# A nanobody against Fusobacterium coproporphyrinogen III oxidase

The surface this nanobody covered on Fusobacterium coproporphyrinogen III oxidase took in several strands and one face of a helix, mixing exposed hydrophobic side chains with acidic and polar ones. All structures and binding effects described here were computed, not measured.

Target sequence: MLIHCFKILGEKNEIYIEDNIILYIRETLKWIDTYNDEKLLQLNKGINYYGITYLDAKGIIHLKKILLGWKKLFQKAPSYFRLTGLFCFNINKREKIPYLKQELLSQLDSLINLCETAIKQNKIIYHGGI

Starting nanobody: QVQLVESGGGLVQPGGSLRLSCAASGSISRINSRGWYRQAPGKQRELVAHISSRGYTYYADSVKGRFTISRDNAKNTVYLQMNSLKPEDTAVYYCNERPGSAIPEDPAYASKYGSWGQGTQVTVSS

Predicted starting complex, target first:
């Protein structure tokens, strides 16, 4: 299983988000101005799926707002439901990934909380892709 | 590579209890889930219980209220407490470990992305 890592730059504590969740919200993540480098010189849009992404204060605020929006939508889901994943050519269908709502919400909350901490401290968030 | 060691199976009378254990070792993902599946003779393997690394649980309808899955992350061990056992619970019980939090009711998914133990026999004689 593929996992995305997030942390506040310079700190050891990491949080993890499953790739299936990142993929589901991926189009909305492309709205965020981000950076490819730690010195914030190489502008990008959204996260680097196969690489490292850095978010400054404005990017972190934007990410938090997007995640809160998704949290509100997922809170309306049944306690057990399926996310639509990537198209699987071997079965000619999109993968349906069954989750408990609370597990998905807990992962989103961990990233929202990281964003809140980074905003309060005026620090950079590091993202490690798959 | 994750290695799984099951224990606790046996023969019990209807209405009895058993506690299964499954210890895991090796390269365990930071987000992982554990499950118990069972396979009766002539039947397909089926999901019995699931627990995420964060402790969220799911049970097959046939065992709700009678079985409880739990985990001890410090020991990398999951347990299945089986109460009010019925002859229909007779099966080989397999534990499963896989990265991620998905709850695959289809055991083919659990096989593709996870590891299995060798199984432990539970027999409930009428």
């Amino acid at each position: 299983m593929l996992i995305h890592c997030f942390k506040i730059l310079g700190e050891k504590n990491e949080i993890y988000i499953e790739d299936n969740i990142i993929l589901y919200i991926r189009e909305t993540l492309k709205w965020i101005d981000t950076y490819n480098d730690e010195k914030l010189l190489q502008l990008n849009k959204g996260i680097n799926y196969y690489g490292i992404t850095y978010l400054d204060a404005k990017g972190i605020i934007h990410l938090k707002k997007i995640l809160l929006g998704w949290k509100k939508l997922f809170q309306k889901a049944p306690s057990y439901f399926r996310l639509t994943g990537l198209f699987c050519f071997n079965i000619n269908k999109r993968e349906k990934i069954p989750y408990l709502k609370q597990e998905l919400l807990s992962q989103l909350d961990s990233l929202i909380n990281l964003c809140e901490t980074a905003i309060k401290q005026n620090k950079i968030i590091y993202h490690g892709g798959i | 590579q994750v290695q799984l060691v099951e224990s606790g199976g046996g023969l019990v009378q209807p209405g009895g209890s058993l506690r299964l254990s499954c210890a895991a070792s090796g390269s365990i993902s930071r987000i992982n889930s554990r499950g118990w599946y069972r396979q009766a003779p002539g039947k397909q393997r089926e999901l019995v219980a699931h627990i995420s690394s964060r402790g969220y649980t799911y049970y097959a309808d046939s065992v709700k209220g009678r079985f409880t899955i739990s985990r001890d992350n410090a020991k990398n061990t999951v347990y299945l407490q089986m109460n009010s056992l019925k002859p229909e619970d007779t099966a080989v019980y397999y534990c499963n470990e896989r990265p991620g939090s998905a709850i695959p009711e289809d055991p083919a998914y659990a096989s593709k992305y996870g590891s299995w133990g060798q199984g432990t026999q539970v027999t409930v004689s009428s």

Numbering runs sequentially along each chain, without an antibody scheme. The binder's CDR1 lay against target Ile3, Tyr16 and Glu18. CDR2 reached the helix around target Glu103, and both CDR2 and CDR3 met target Tyr80 and Leu100. Each mutant was built on, and compared with, the current lead, initially the starting design.

## 1. Positions 100 and 103

We begin in CDR3, with tyrosine in place of both Gly100 and Ile103. The glycine had only grazed target Met1 and Glu18. The isoleucine had rested against target Tyr80 and Leu100, hydrogen-bonding backbone to backbone with Pro98.

The mutant ranked far worse and could not be placed reliably on the target. The rings may have crowded the loop, but neither could be blamed individually.

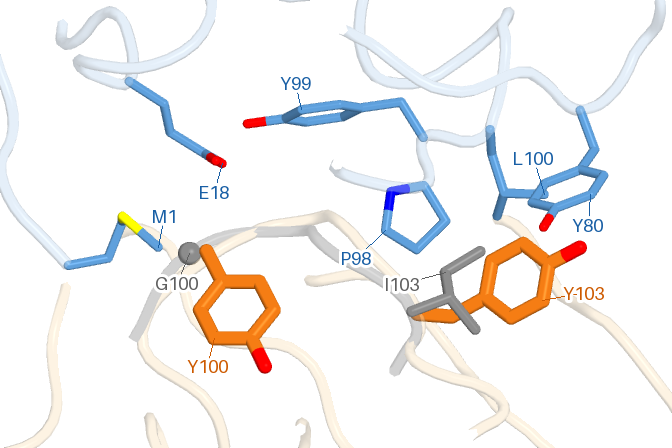
Tyrosines in place of binder Gly100 and Ile103, with old side chains gray, new ones orange and target residues, including Glu18, Tyr80 and Leu100, blue. Throughout, dashed lines are the polar contacts of just the one model drawn; the description keeps to bonds found in a majority of the models.

## 2. Positions 56 and 103

This mutant had phenylalanine in place of Tyr56 in CDR2 and valine in place of Ile103. The tyrosine had lain along target Gln102, Glu103 and Ser106, the isoleucine against target Tyr80 and Leu100.

It was predicted to bind more tightly and became the current lead. Both new residues kept those contacts, and the Val103 backbone added a hydrogen bond to target Tyr80. Slightly smaller side chains may have seated better, though the credit could not be divided.

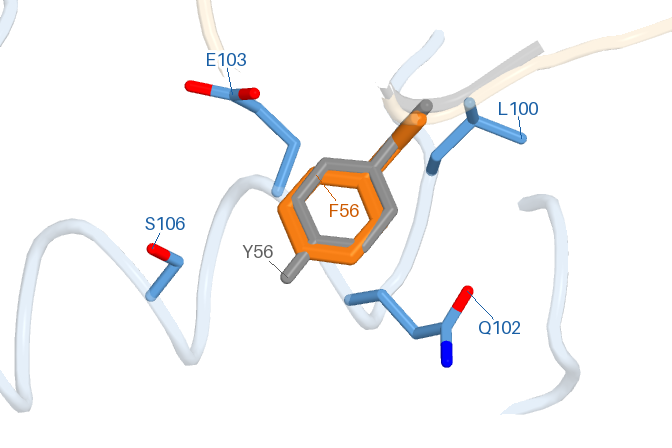
Phenylalanine in place of binder Tyr56, beside target Gln102, Glu103 and Ser106.

## 3. Position 54

Next came lysine in place of Arg54 in CDR2. The arginine had formed a salt bridge with target Glu103, hydrogen-bonded to Ser106 and touched Gln107.

The ranking hardly moved, and arginine stayed. Lysine kept only the Ser106 bond, while binder Tyr113 gained one to target Glu95. The salt bridge apparently contributed little overall.

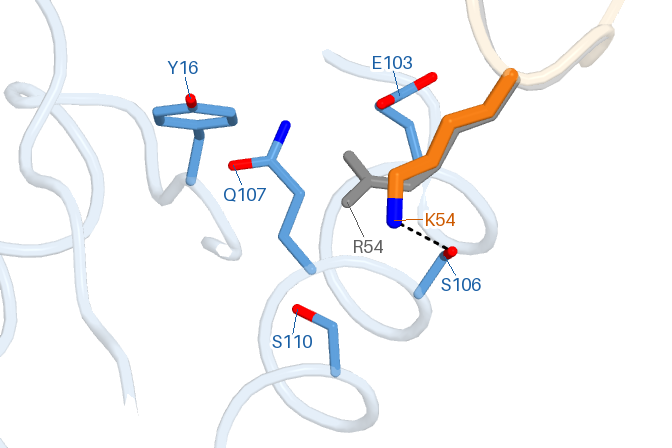
Lysine in place of binder Arg54, near target Glu103, Ser106 and Gln107.

## 4. Position 56

Arginine in place of Phe56 replaced the ring covering target Gln102, Glu103 and Ser106 with a charged chain.

The predicted effect was negative, so phenylalanine remained. Arg56 still touched Gln102 and Glu103 and hydrogen-bonded to Ser106, but binder Arg54 lost its own Ser106 bond. Binder Tyr113 again bonded to target Glu95. A flat ring probably covered this helix better than a flexible side chain did.

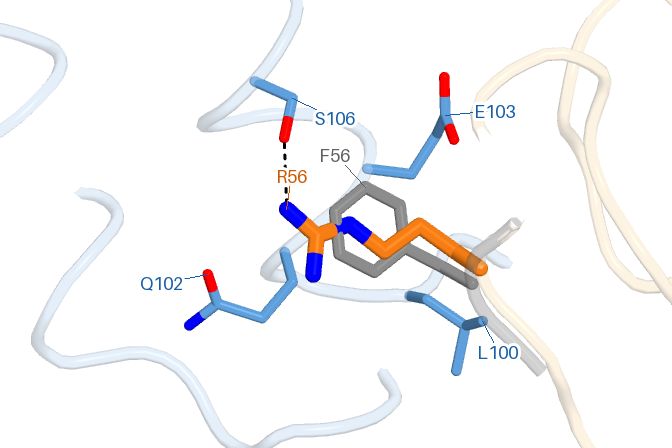
Arginine in place of binder Phe56, with target Gln102, Glu103 and Ser106.

## 5. Position 102

Back in CDR3, the substitution was proline in place of Ala102, which had only brushed target Ile97, Pro98 and Tyr99.

Predicted binding was essentially unchanged, and alanine was kept. Proline sat more fully against those residues and reached target Met1, so extra contact did not automatically bring a benefit.

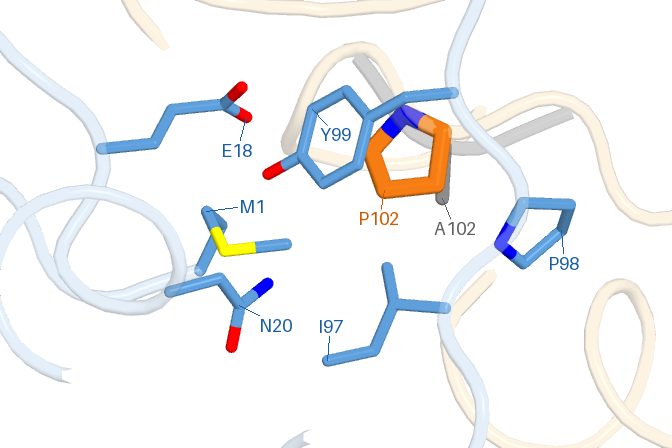
Proline in place of binder Ala102, near target Met1, Ile97, Pro98 and Tyr99.

## 6. Position 54

Glycine in place of Arg54 removed the whole side chain that had engaged target Glu103, Ser106 and Gln107.

This mutant ranked level with the current lead and was not adopted. The glycine backbone hydrogen-bonded to target Glu103, which binder Ser52 now also leaned against. Binder Tyr109 bonded to target Glu95, while binder Val103 lost its bond to target Tyr80. Such rearrangements may have offset the missing arginine.

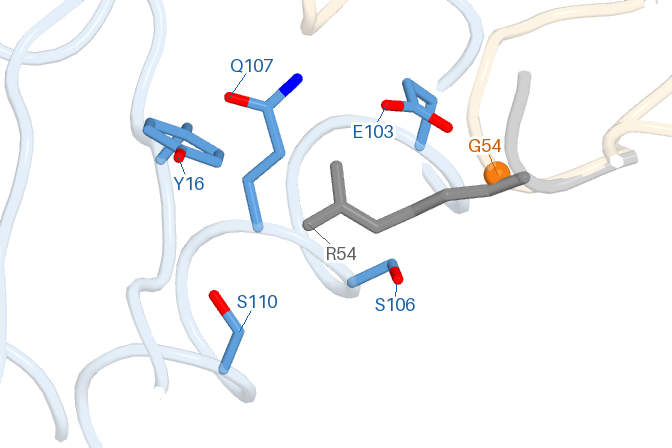
Glycine in place of binder Arg54, facing target Glu103, Ser106 and Gln107.

## 7. Positions 31 and 100

Here aspartate in place of Ile31 in CDR1 accompanied asparagine in place of Gly100. The isoleucine had nestled against target Ile3, Tyr16 and Glu18; the glycine had skimmed target Met1 and Glu18.

The pair ranked far worse, with no dependable binding arrangement. Aspartate would bring negative charge to a partly hydrophobic patch beside a glutamate, but losing the glycine could also have been responsible.

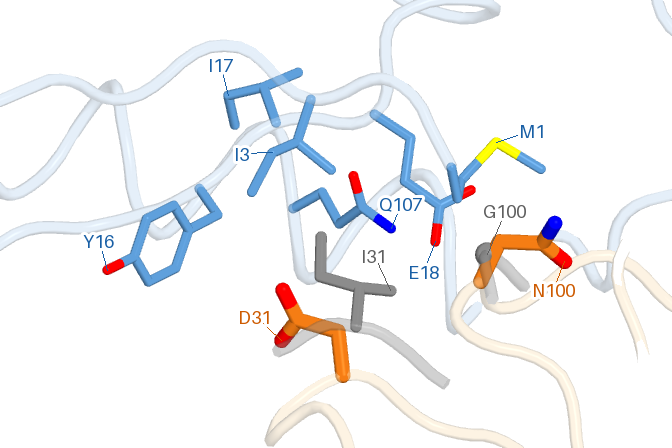
Aspartate in place of binder Ile31 and asparagine in place of Gly100, near target Ile3, Tyr16 and Glu18.

## 8. Position 113

Aspartate in place of Tyr113 altered a CDR3 residue that had made only glancing contact with target Glu95.

The predicted effect was neutral, and tyrosine stayed. Aspartate found no lasting partner, and binder Val103 lost its bond to target Tyr80. Position 113 seemed peripheral.

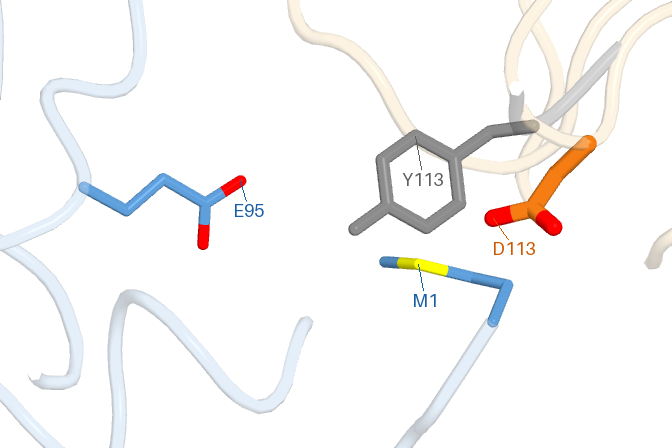
Aspartate in place of binder Tyr113, with target Met1 and Glu95.

## 9. Positions 101 and 113

This mutant combined aspartate in place of Ser101 with arginine in place of Tyr113, at the fringe near target Glu95. The serine, in CDR3, had hydrogen-bonded to target Glu18, Glu103 and Gln107 and touched Tyr99.

It was a far poorer predicted binder, and its position on the target was unresolved. An acid between two glutamates would plausibly be repelled, although the arginine's part was not tested separately.

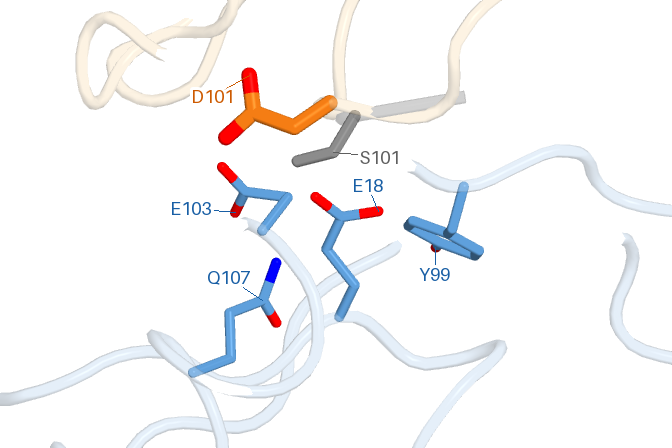
Aspartate in place of binder Ser101, among target Glu18, Tyr99, Glu103 and Gln107.

## 10. Position 54

Asparagine in place of Arg54 set a short, neutral amide where arginine had met target Glu103, Ser106 and Gln107.

The mutant ranked about the same and was set aside. Asparagine touched and hydrogen-bonded to target Glu103, and binder Ser52 rested against it too. Target Tyr80 exchanged its bond with binder Val103 for one with binder Glu105. Evidently position 54 needed neither length nor charge.

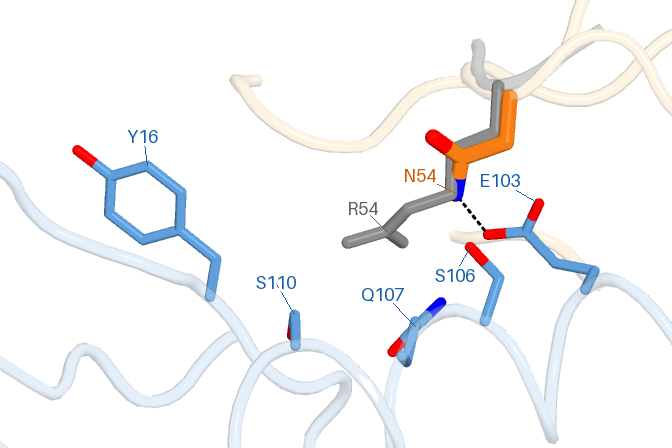
Asparagine in place of binder Arg54, near target Glu103, Ser106 and Gln107.

## 11. Position 101

Threonine in place of Ser101 added a methyl group to the residue bonded to target Glu18, Glu103 and Gln107.

Predicted binding held steady, and serine was retained. Threonine kept the backbone and side-chain bonds to Glu18 and touched Glu103, but no longer bonded to Glu103 or Gln107. That suggested Glu18 was the partner that mattered most.

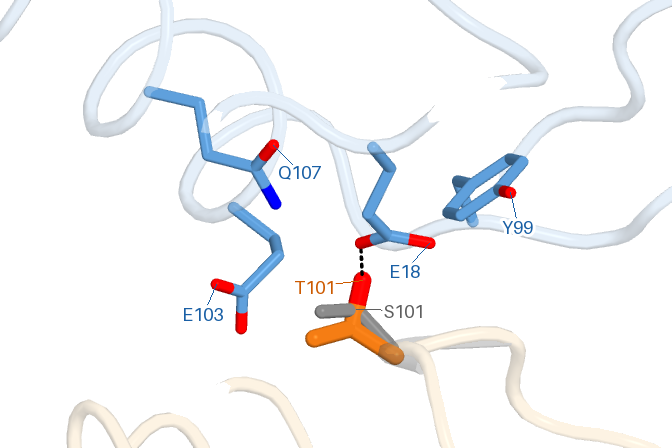
Threonine in place of binder Ser101, with target Glu18, Glu103 and Gln107.

## 12. Position 105

Farther along CDR3 came glutamine in place of Glu105. In the current lead the glutamate simply lay against target Tyr80, without the starting design's salt bridge to target Arg82.

The mutant ranked better and took over as the current lead. Glutamine kept the Tyr80 contact, and binder Tyr113 bonded to target Glu95. That bond had appeared before without any gain, so the contacts did not explain the result. Perhaps a neutral amide was easier to hold against the ring than an unpaired charge.

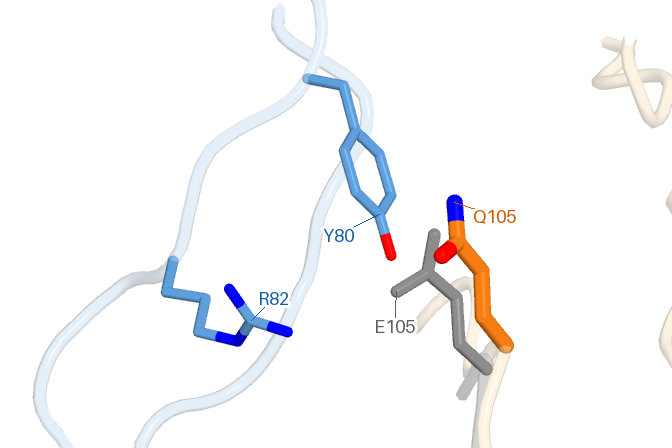
Glutamine in place of binder Glu105, beside target Tyr80 and Arg82.

## 13. Positions 100 and 101

Valine in place of Gly100 was paired with aspartate in place of Ser101. The glycine had lain loosely by target Met1 and Glu18, while the serine had bonded to target Glu18 and touched Glu103.

The predicted effect was strongly negative, and no trustworthy complex emerged. Charge repulsion, a distorted loop or both could have been the cause.

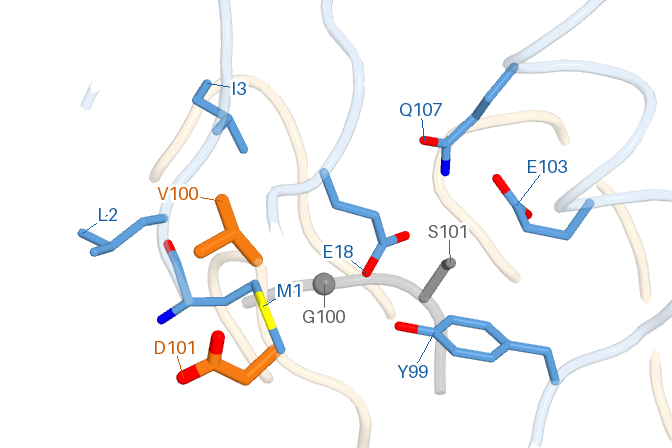
Valine in place of binder Gly100 and aspartate in place of Ser101, laid onto the earlier design's pose near target Met1, Glu18 and Glu103.

## 14. Positions 58 and 113

This mutant carried glycine in place of Tyr58 in CDR2 and alanine in place of Tyr113. The former tyrosine had covered target Tyr80 and Leu100; the latter had bonded to target Glu95.

It was predicted to bind much more weakly. Gly58 scarcely reached Tyr80, Ala113 had no stable contact, and binder Val103 lost its Tyr80 bond and Leu100 contact. New bonds from binder His50 to target Tyr80 and binder Ser101 to target Gln107 did not compensate. Since Tyr113 had been replaceable earlier, losing Tyr58 was the likelier cause.

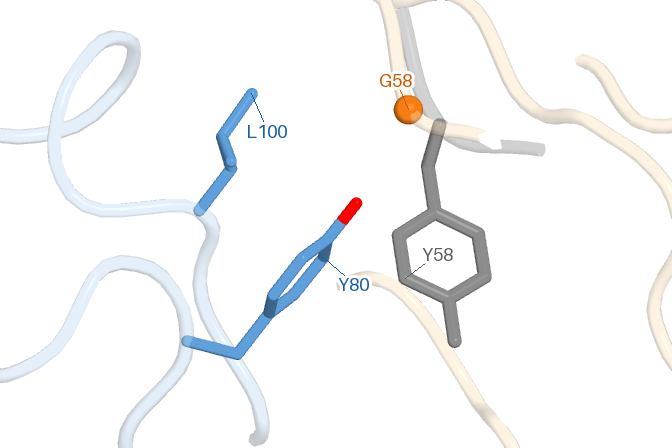
Glycine in place of binder Tyr58, opposite target Tyr80 and Leu100.

## 15. Position 103

Tyrosine in place of Val103 enlarged the residue that had touched target Tyr80 and Leu100 and bonded through its backbone to Tyr80 and Pro98.

This substitution alone ranked far worse. The ring spread over target Tyr80, Pro98, Tyr99 and Leu100, keeping the Pro98 bond but not the Tyr80 one. Binder Ser101 gained bonds to the helix, while binder Arg54 lost its salt bridge and Gln107 contact. The bulk probably shifted the interface, and may also have hurt the first mutant.

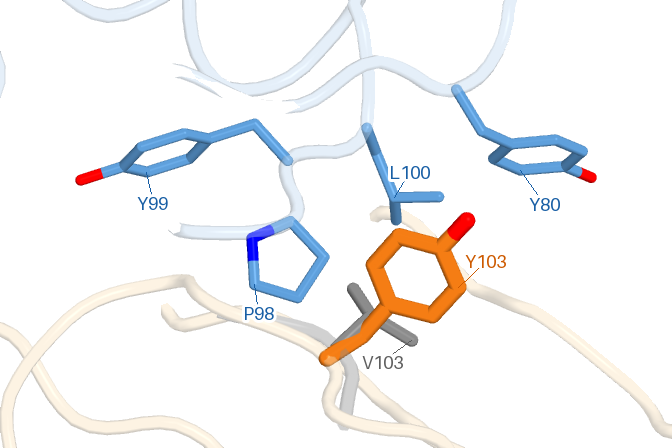
Tyrosine in place of binder Val103, against target Tyr80, Pro98, Tyr99 and Leu100.

## The resulting design

The best design carried phenylalanine in place of Tyr56, valine in place of Ile103 and glutamine in place of Glu105. It ranked far better than the start, with moderate confidence in its predicted interface.

Final nanobody: QVQLVESGGGLVQPGGSLRLSCAASGSISRINSRGWYRQAPGKQRELVAHISSRGFTYYADSVKGRFTISRDNAKNTVYLQMNSLKPEDTAVYYCNERPGSAVPQDPAYASKYGSWGQGTQVTVSS

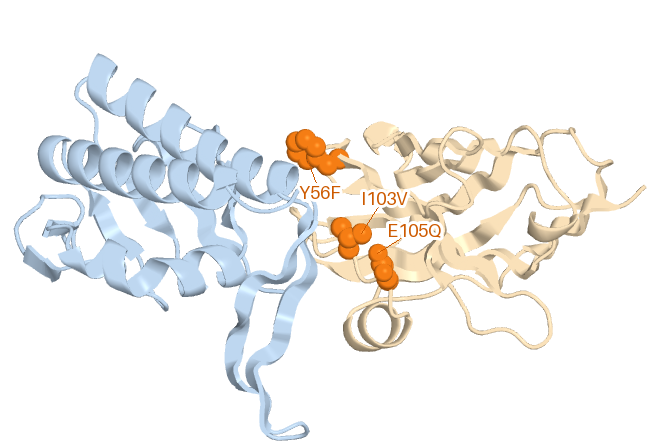
The whole final complex, with the target pale blue, the binder pale orange and side chains that differ from the start as orange spheres.

The predictions favored covering target Tyr80 and Leu100 with a compact aliphatic residue at binder position 103, probably aided by Tyr58, with neutral glutamine at 105. They preferred an aromatic ring to arginine at 56, along the helix, and accepted either small hydroxyl residue at 101, facing target Glu18. Binder positions 54, 102 and 113 tolerated the single substitutions tried.

Tyrosine at 103 was the clearest thing to avoid. Acids at 31 or 101 and replacement of Gly100 or Tyr58 also looked unfavorable, although each was tested only alongside another substitution.